Client: The target is a ricin B lectin domain-containing protein from Rhizoctonia solani, possibly just one domain of it: MSNTAVPPPGPCYIFNVQSGMAMTLPVESQVDIHKDGTQVQGRAFSGGDIQKWVFERAGNTVGYTIRNVASGTYVGYTQGLQADVNKPVTSNSNTVPLTLVGDAGTGYIILANYRPTLVLDLQGGSRTDGTSVIYGNMTWGDKNQRWKFVAA

The starting minibinder is: MSKKAKKRLKKAKKLLKKIIKKLRKKGYGKDDQFTVLFSFKGDDPKIYVNPTEDAFDDEDDEDGVKTLLLSSEDDKGNTVFVFNIKLIKN

Predicted starting complex, target first:
Amino acid sequence: MSNTAVPPPGPCYIFNVQSGMAMTLPVESQVDIHKDGTQVQGRAFSGGDIQKWVFERAGNTVGYTIRNVASGTYVGYTQGLQADVNKPVTSNSNTVPLTLVGDAGTGYIILANYRPTLVLDLQGGSRTDGTSVIYGNMTWGDKNQRWKFVAA
Amino acid sequence: MSKKAKKRLKKAKKLLKKIIKKLRKKGYGKDDQFTVLFSFKGDDPKIYVNPTEDAFDDEDDEDGVKTLLLSSEDDKGNTVFVFNIKLIKN
Repeated sequence: MSNTAVPPPGPCYIFNVQSGMAMTLPVESQVDIHKDGTQVQGRAFSGGDIQKWVFERAGNTVGYTIRNVASGTYVGYTQGLQADVNKPVTSNSNTVPLTLVGDAGTGYIILANYRPTLVLDLQGGSRTDGTSVIYGNMTWGDKNQRWKFVAA
Repeated sequence: MSKKAKKRLKKAKKLLKKIIKKLRKKGYGKDDQFTVLFSFKGDDPKIYVNPTEDAFDDEDDEDGVKTLLLSSEDDKGNTVFVFNIKLIKN
């Protein structure tokens, strides 16, 4: 039996299925690129480290953590705050376990283990550069909540 | 957990038995593990089944080990369950 849900080992790009925009942490212009709370965005693909992410097994629960190569911070929410509907997804020094469901053909939904009705959602499926990635209620069939992984 | 979510959990557990039978018919057997997600918006859930290497043993029965890993209900009454299953028979 093979495990078909494993994301690429090592750095990868994460593309939104609806918009084609790359998951991006816009830290290149910040004085402190390691700070908590920087909002994750969809941006046109450029291939730099701010668009490179590493999946690592969470270990003590199902799923993975997702770390930005440029910042070393993790997709999630700041410790002491909670993911909630329509709140921005941020990158933070604390880890947050995320469950991947889907396949390479249709793309993956990325569930917040804390509240698994919430998924990573490119707001409105927009192709506008800098569109927020938010926590959205899971929908079925909406491609703005589906992501494809491409080894970098 | 709401009364609606409890009903859906019972249904999900019944569906897990059917899923295990289907997986065995496809040739999966002892020690194969799967993450199974149920998403209820109405009476019938969407179901995702993915092979996994992450195992959490919680409940033991003759057909397989079934562990509820995650559950939640949103503000519109939609319900998600995530299970791990581990087959213990061919």

All structures and binding outcomes here are computed predictions, not measurements.

In the first trial, is Y28R+D32L harmful or helpful?

Consultant: Neither, by prediction. Binder loop position 28 and first-strand position 32 have no reliable placement against the target before or after. The starting design remains the template, the best so far, on which each trial builds.

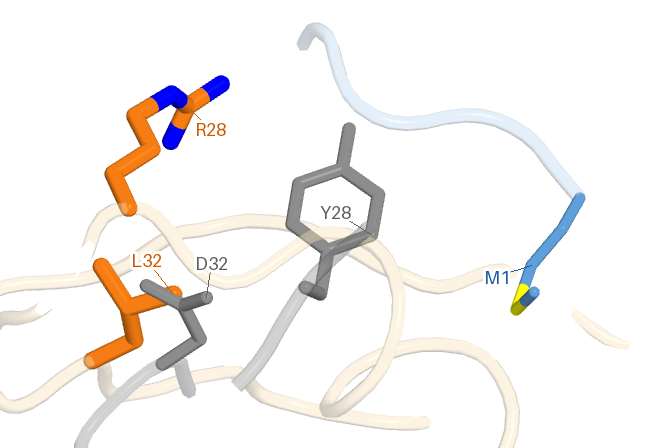
Y28R+D32L near target Met1, with old side chains gray, new ones orange and target residues blue. Each close-up shows one of several predicted models, with close polar atoms joined by dashes; the description keeps to bonds found in a majority of the models.

Client: Is K41I+K46V bad news for binding?

Consultant: Yes, predicted binding worsens. Binder lysines in a loop and the second strand turn hydrophobic, but neither design docks convincingly, so contacts cannot explain it.

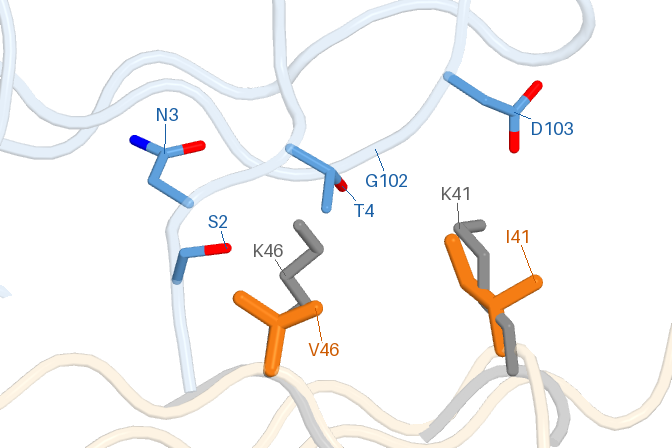
K41I+K46V with target Asn3, Thr4, Gly102 and Asp103, the old binder overlaid on the new pose.

Client: Tag F56L+D74E: better, worse or tie.

Consultant: Worse, as modelled. The binder loses a loop aromatic ring and lengthens a third-strand acid, with no dependable pose to show why that hurts.

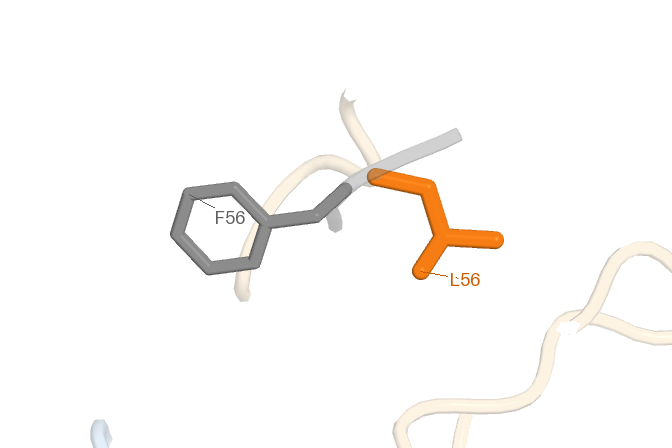
F56L, the old binder overlaid on the new pose, with no target residue close enough to draw.

Client: Does L37V+K46I bind the target more tightly than the template?

Consultant: No, it is predicted to be weaker. The binder's first two strands gain beta-branched residues, which generally suit strands, yet its placement stays uncertain.

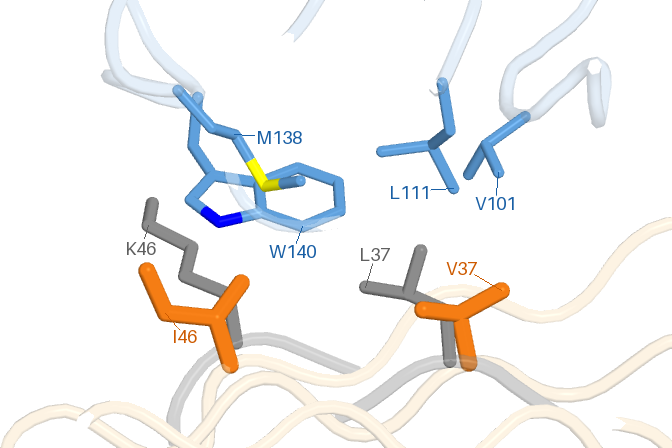
L37V+K46I with target Val101, Leu111, Met138 and Trp140.

Client: Weaker or stronger with S71Y+V80L?

Consultant: Weaker, in the prediction. The binder's third and fourth strands gain bulk without yielding an interface to interpret.

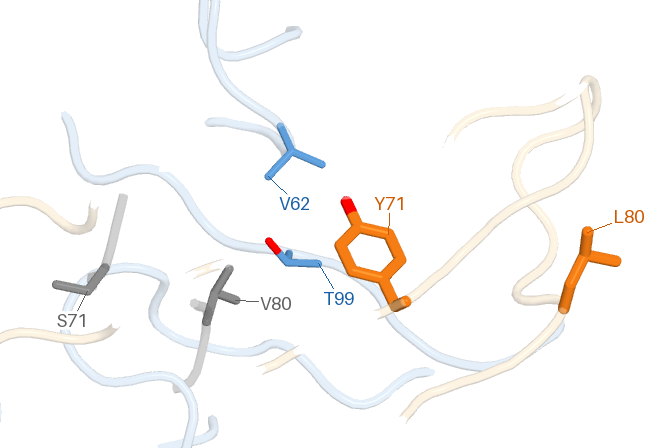
S71Y+V80L with target Val62 and Thr99, the old binder overlaid on the new pose.

Client: Does L68K+N84H harm or help?

Consultant: It helps greatly, by prediction, and becomes the template. A credible pose emerges, with binder His84 on the fourth strand resting against target Val62 and Thr99 and hydrogen-bonding to Thr99. Histidine offers both a flat ring and polar nitrogens, which plausibly suits those neighbors. Binder Lys68 on the third strand makes no lasting target contact, but the edits came together, so neither gets sole credit.

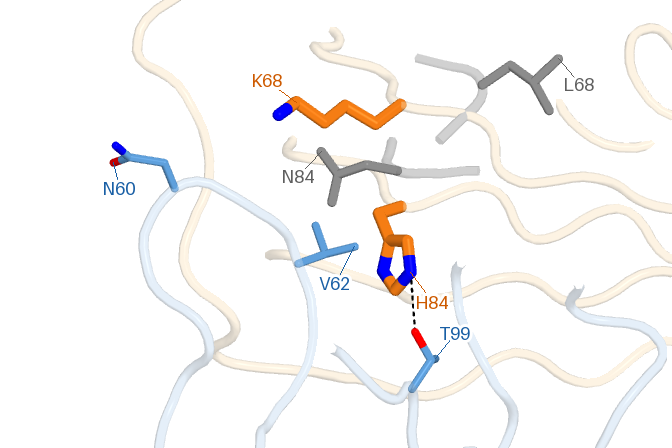
L68K+N84H with target Asn60, Val62 and Thr99.

Client: Is K41L+D54I bad news?

Consultant: Yes, predicted binding falls sharply and the pose becomes unreliable. In the template's loops, Lys41 hydrogen-bonds to the backbone of target Met138. Binder Asp54 touches target Val62 and hydrogen-bonds to Tyr64 and the Gly63 backbone. Hydrocarbon side chains cannot make such bonds, a likely cause.

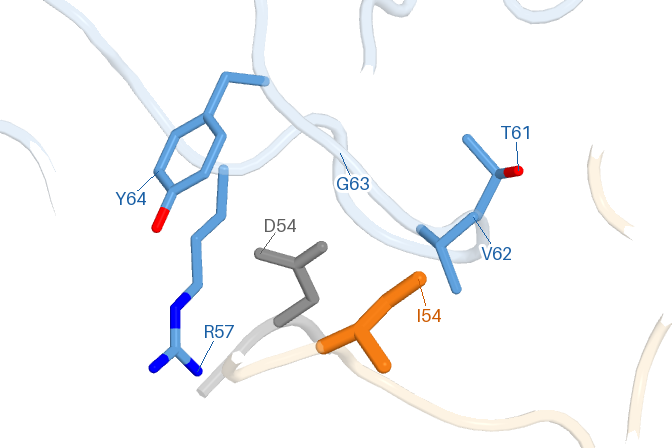
D54I with target Arg57, Val62, Gly63 and Tyr64, the variant overlaid on the earlier pose.

Client: Better, worse or tie for T35D+A55V?

Consultant: Far worse, as computed, with no settled pose. Binder Thr35 on the first strand only grazed target Thr99 and Val101, while binder Ala55 brushed target Arg57, Gly59, Thr61 and Val62. Such light contacts explain little, though added charge or bulk may fit poorly.

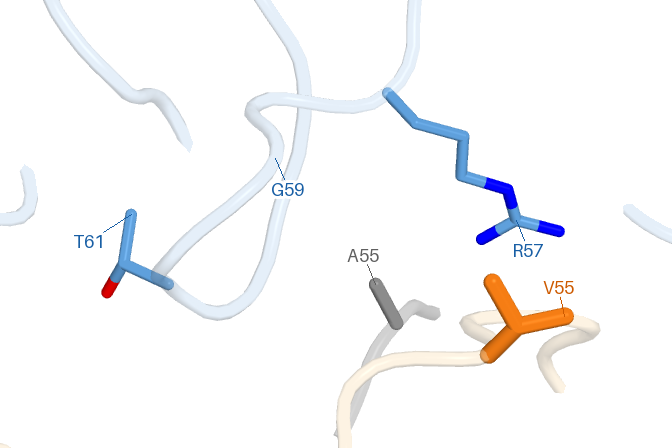
A55V with target Arg57, Gly59 and Thr61.

Client: Does L15I+L70F bind more tightly?

Consultant: No, predicted binding is much weaker and the docking uncertain. Binder Leu15, in the helix, had no persistent target contact, while Leu70, on the third strand, lay against target Asn113. A ring might crowd that spot, or isoleucine might disturb the helix.

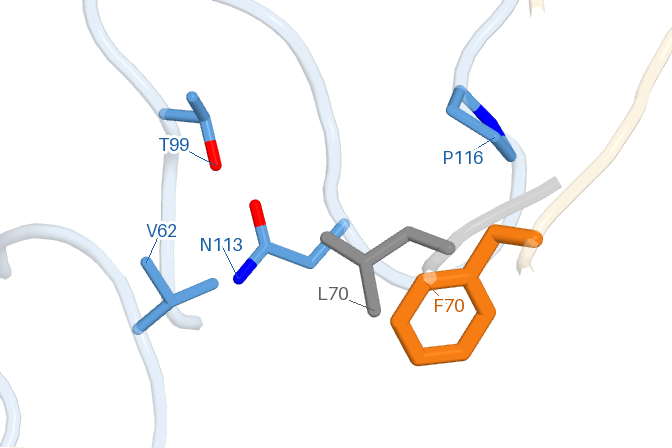
L70F with target Val62, Thr99, Asn113 and Pro116.

Client: Weaker or stronger with L37Q+H84F?

Consultant: Much weaker, as modelled, and the pose dissolves. Binder Leu37 sat against target Val101, Met138 and Trp140, a greasy patch probably ill suited to glutamine. Binder Phe84 keeps a ring but cannot make histidine's hydrogen bond to target Thr99. Either edit could be responsible.

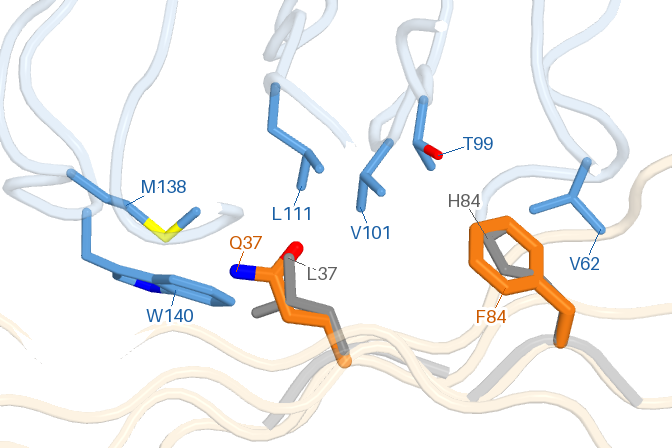
L37Q+H84F with target Val62, Thr99, Val101, Met138 and Trp140, the variant overlaid on the earlier pose.

Client: Is T35I+D54F harmful or helpful?

Consultant: Very harmful, by prediction, leaving no trustworthy pose. Binder Thr35 made only glancing contact, whereas Asp54 hydrogen-bonded to target Gly63 and Tyr64. Again a hydrophobic residue at 54 accompanies a large loss, suggesting a need for polarity, though each had a partner edit.

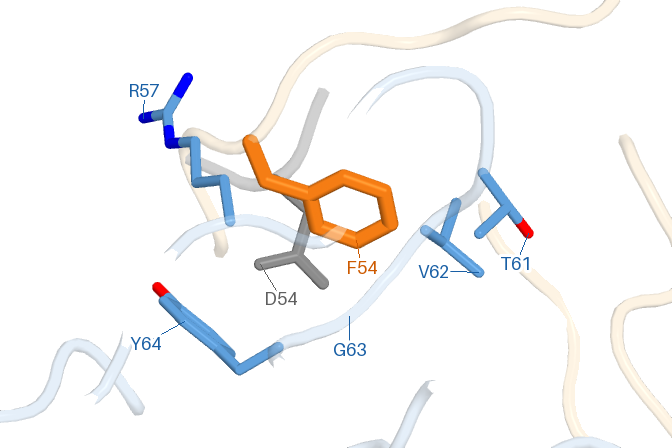
D54F with target Arg57, Val62, Gly63 and Tyr64, the variant overlaid on the earlier pose.

Client: Is L37I+A55S bad news?

Consultant: Yes, the predicted loss is large, with no clear docking. Both edits are conservative, and the contacts offer no firm explanation. Perhaps target Val101, Met138 and Trp140 need leucine's particular shape, or the binder loop near target Arg57 needs alanine.

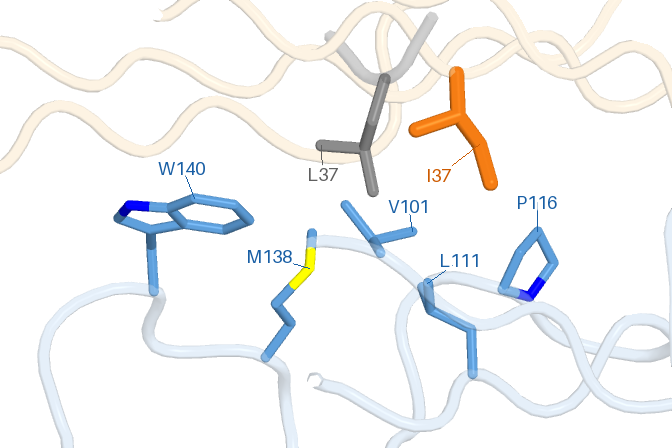
L37I with target Val101, Leu111, Pro116, Met138 and Trp140.

Client: Tag N50D+P51Y: better, worse or tie.

Consultant: A predicted tie, so the template stays. On the binder's second strand, Asn50 touched target Val101 and Gly102, hydrogen-bonding to the Gly102 backbone. Asp50 instead touches target Thr4 and bonds to the Ala5 backbone. Binder position 51 shifts from target Asn3 to Thr4.

Binder Asp54 gains a salt bridge to target Arg57, but binder Leu37 leaves target Met138, and binder Glu53 and His84 lose their hydrogen bonds to target Arg57 and Thr99, respectively. Gains and losses seem to cancel.

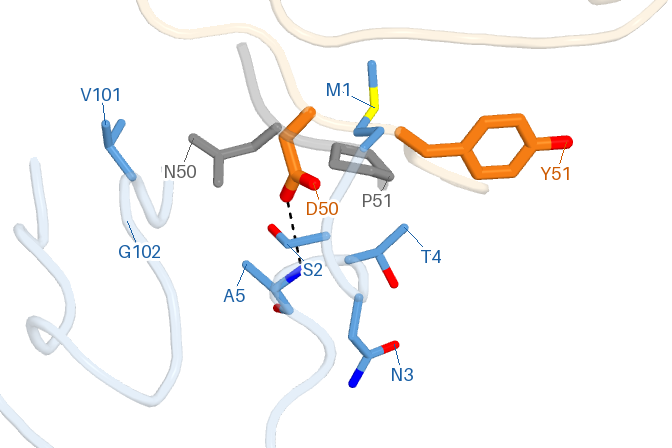
N50D+P51Y with target Asn3, Thr4, Ala5, Val101 and Gly102.

Client: Does P51Q+D54Q bind more tightly?

Consultant: Yes, it is predicted to, and becomes the template. Where binder Pro51 merely touched target Asn3, Gln51 makes backbone-to-backbone hydrogen bonds with Asn3 and Ala5. Proline lacks a backbone NH, so replacing it may permit this pairing, although tyrosine did not produce it.

Binder Gln54 keeps the bond to the target Gly63 backbone and lies against Gly63 and Tyr64, giving up the Tyr64 bond and Val62 contact. Binder Asn50 also reaches target Ala5, and binder Ser72 swaps packing on target Thr117 for a hydrogen bond to its backbone. Either edit may drive the gain.

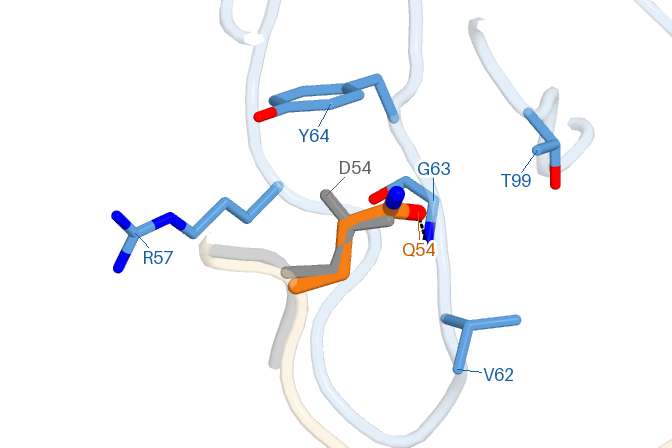
D54Q with target Arg57, Val62, Gly63, Tyr64 and Thr99.

Client: Weaker or stronger with S39F+Q54N?

Consultant: Stronger, as computed, making this the template. Binder Ser39 on the first strand touched only target Trp140, while Phe39 spreads across Met138, Thr139 and Trp140. The shorter binder Asn54 just skims target Gly63, so hydrogen bonding there looks dispensable. The ring covering hydrophobic surface is the likelier benefit, though it was not tried alone.

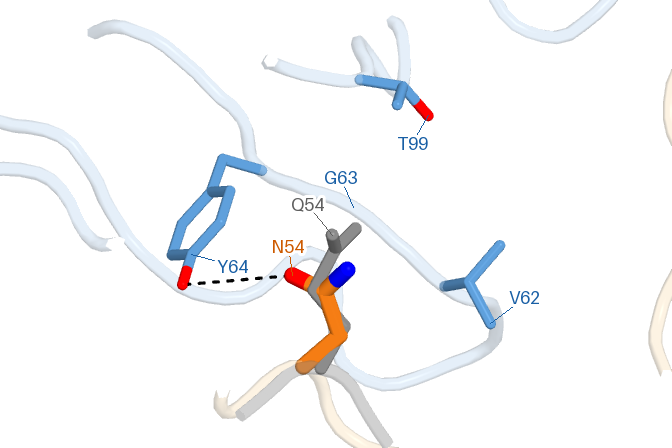
Q54N with target Val62, Gly63, Tyr64 and Thr99.

Client: Does F39D+E73H harm or help?

Consultant: It harms predicted binding severely, and the pose is no longer credible. Binder Asp39 replaces the ring on target Met138, Thr139 and Trp140 with a small charged group that is costly to bury. Binder Glu73 on the third strand scarcely met target Thr117, so position 39 is the likelier cause.

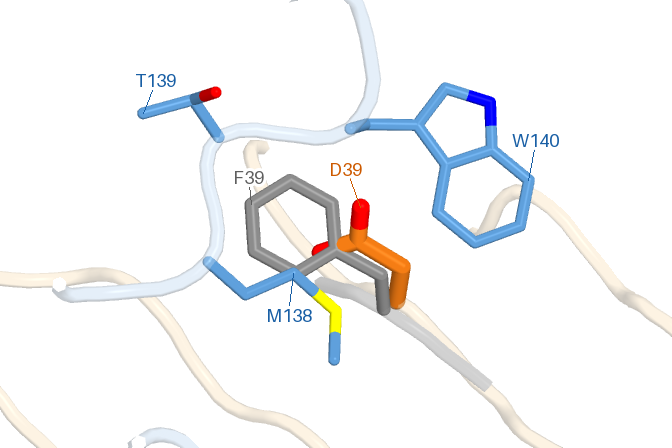
F39D with target Met138, Thr139 and Trp140, the variant overlaid on the earlier pose.

Client: Which design is best overall?

Consultant: The one carrying S39F+P51Q+D54N+L68K+N84H, predicted to bind far better than the start, with a confident interface: MSKKAKKRLKKAKKLLKKIIKKLRKKGYGKDDQFTVLFFFKGDDPKIYVNQTENAFDDEDDEDGVKTKLLSSEDDKGNTVFVFHIKLIKN

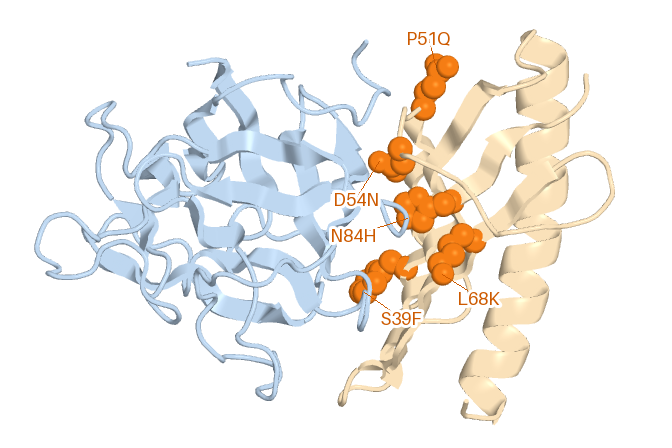
The final complex, target pale blue and binder pale orange, with side chains that differ from the start as orange spheres.

Client: What does this target want from a binder?

Consultant: The predictions favor hydrophobic cover for target Val101, Met138 and Trp140, supplied by binder Leu37 and Phe39. Nearby, binder Tyr48 combines ring packing with hydrogen bonds to target Thr106 and Arg146, and binder Lys46 rests on target Trp140. Binder Val80 adds nonpolar contact with target Pro116, Thr117 and Met138, as do Val82 with target Leu111 and Leu70 with target Asn113.

Around these, they favor hydrogen-bonding partners: binder Asn50 and the Gln51 backbone for the target's N-terminal backbone, Ser72 for target Thr117, Asp75 for target Asn137, and His84 for target Thr99. Binder His84, Phe56 and now Lys68 also lean on target Val62. Position 54 appears to prefer a polar residue, with no charge required.

They disfavor charge at binder positions 35 and 39, hydrophobic residues at 41 and 54, phenylalanine at 70 or 84, and replacing Leu37 or Ala55. Each warning comes from paired edits, so the blame on any single position remains an inference.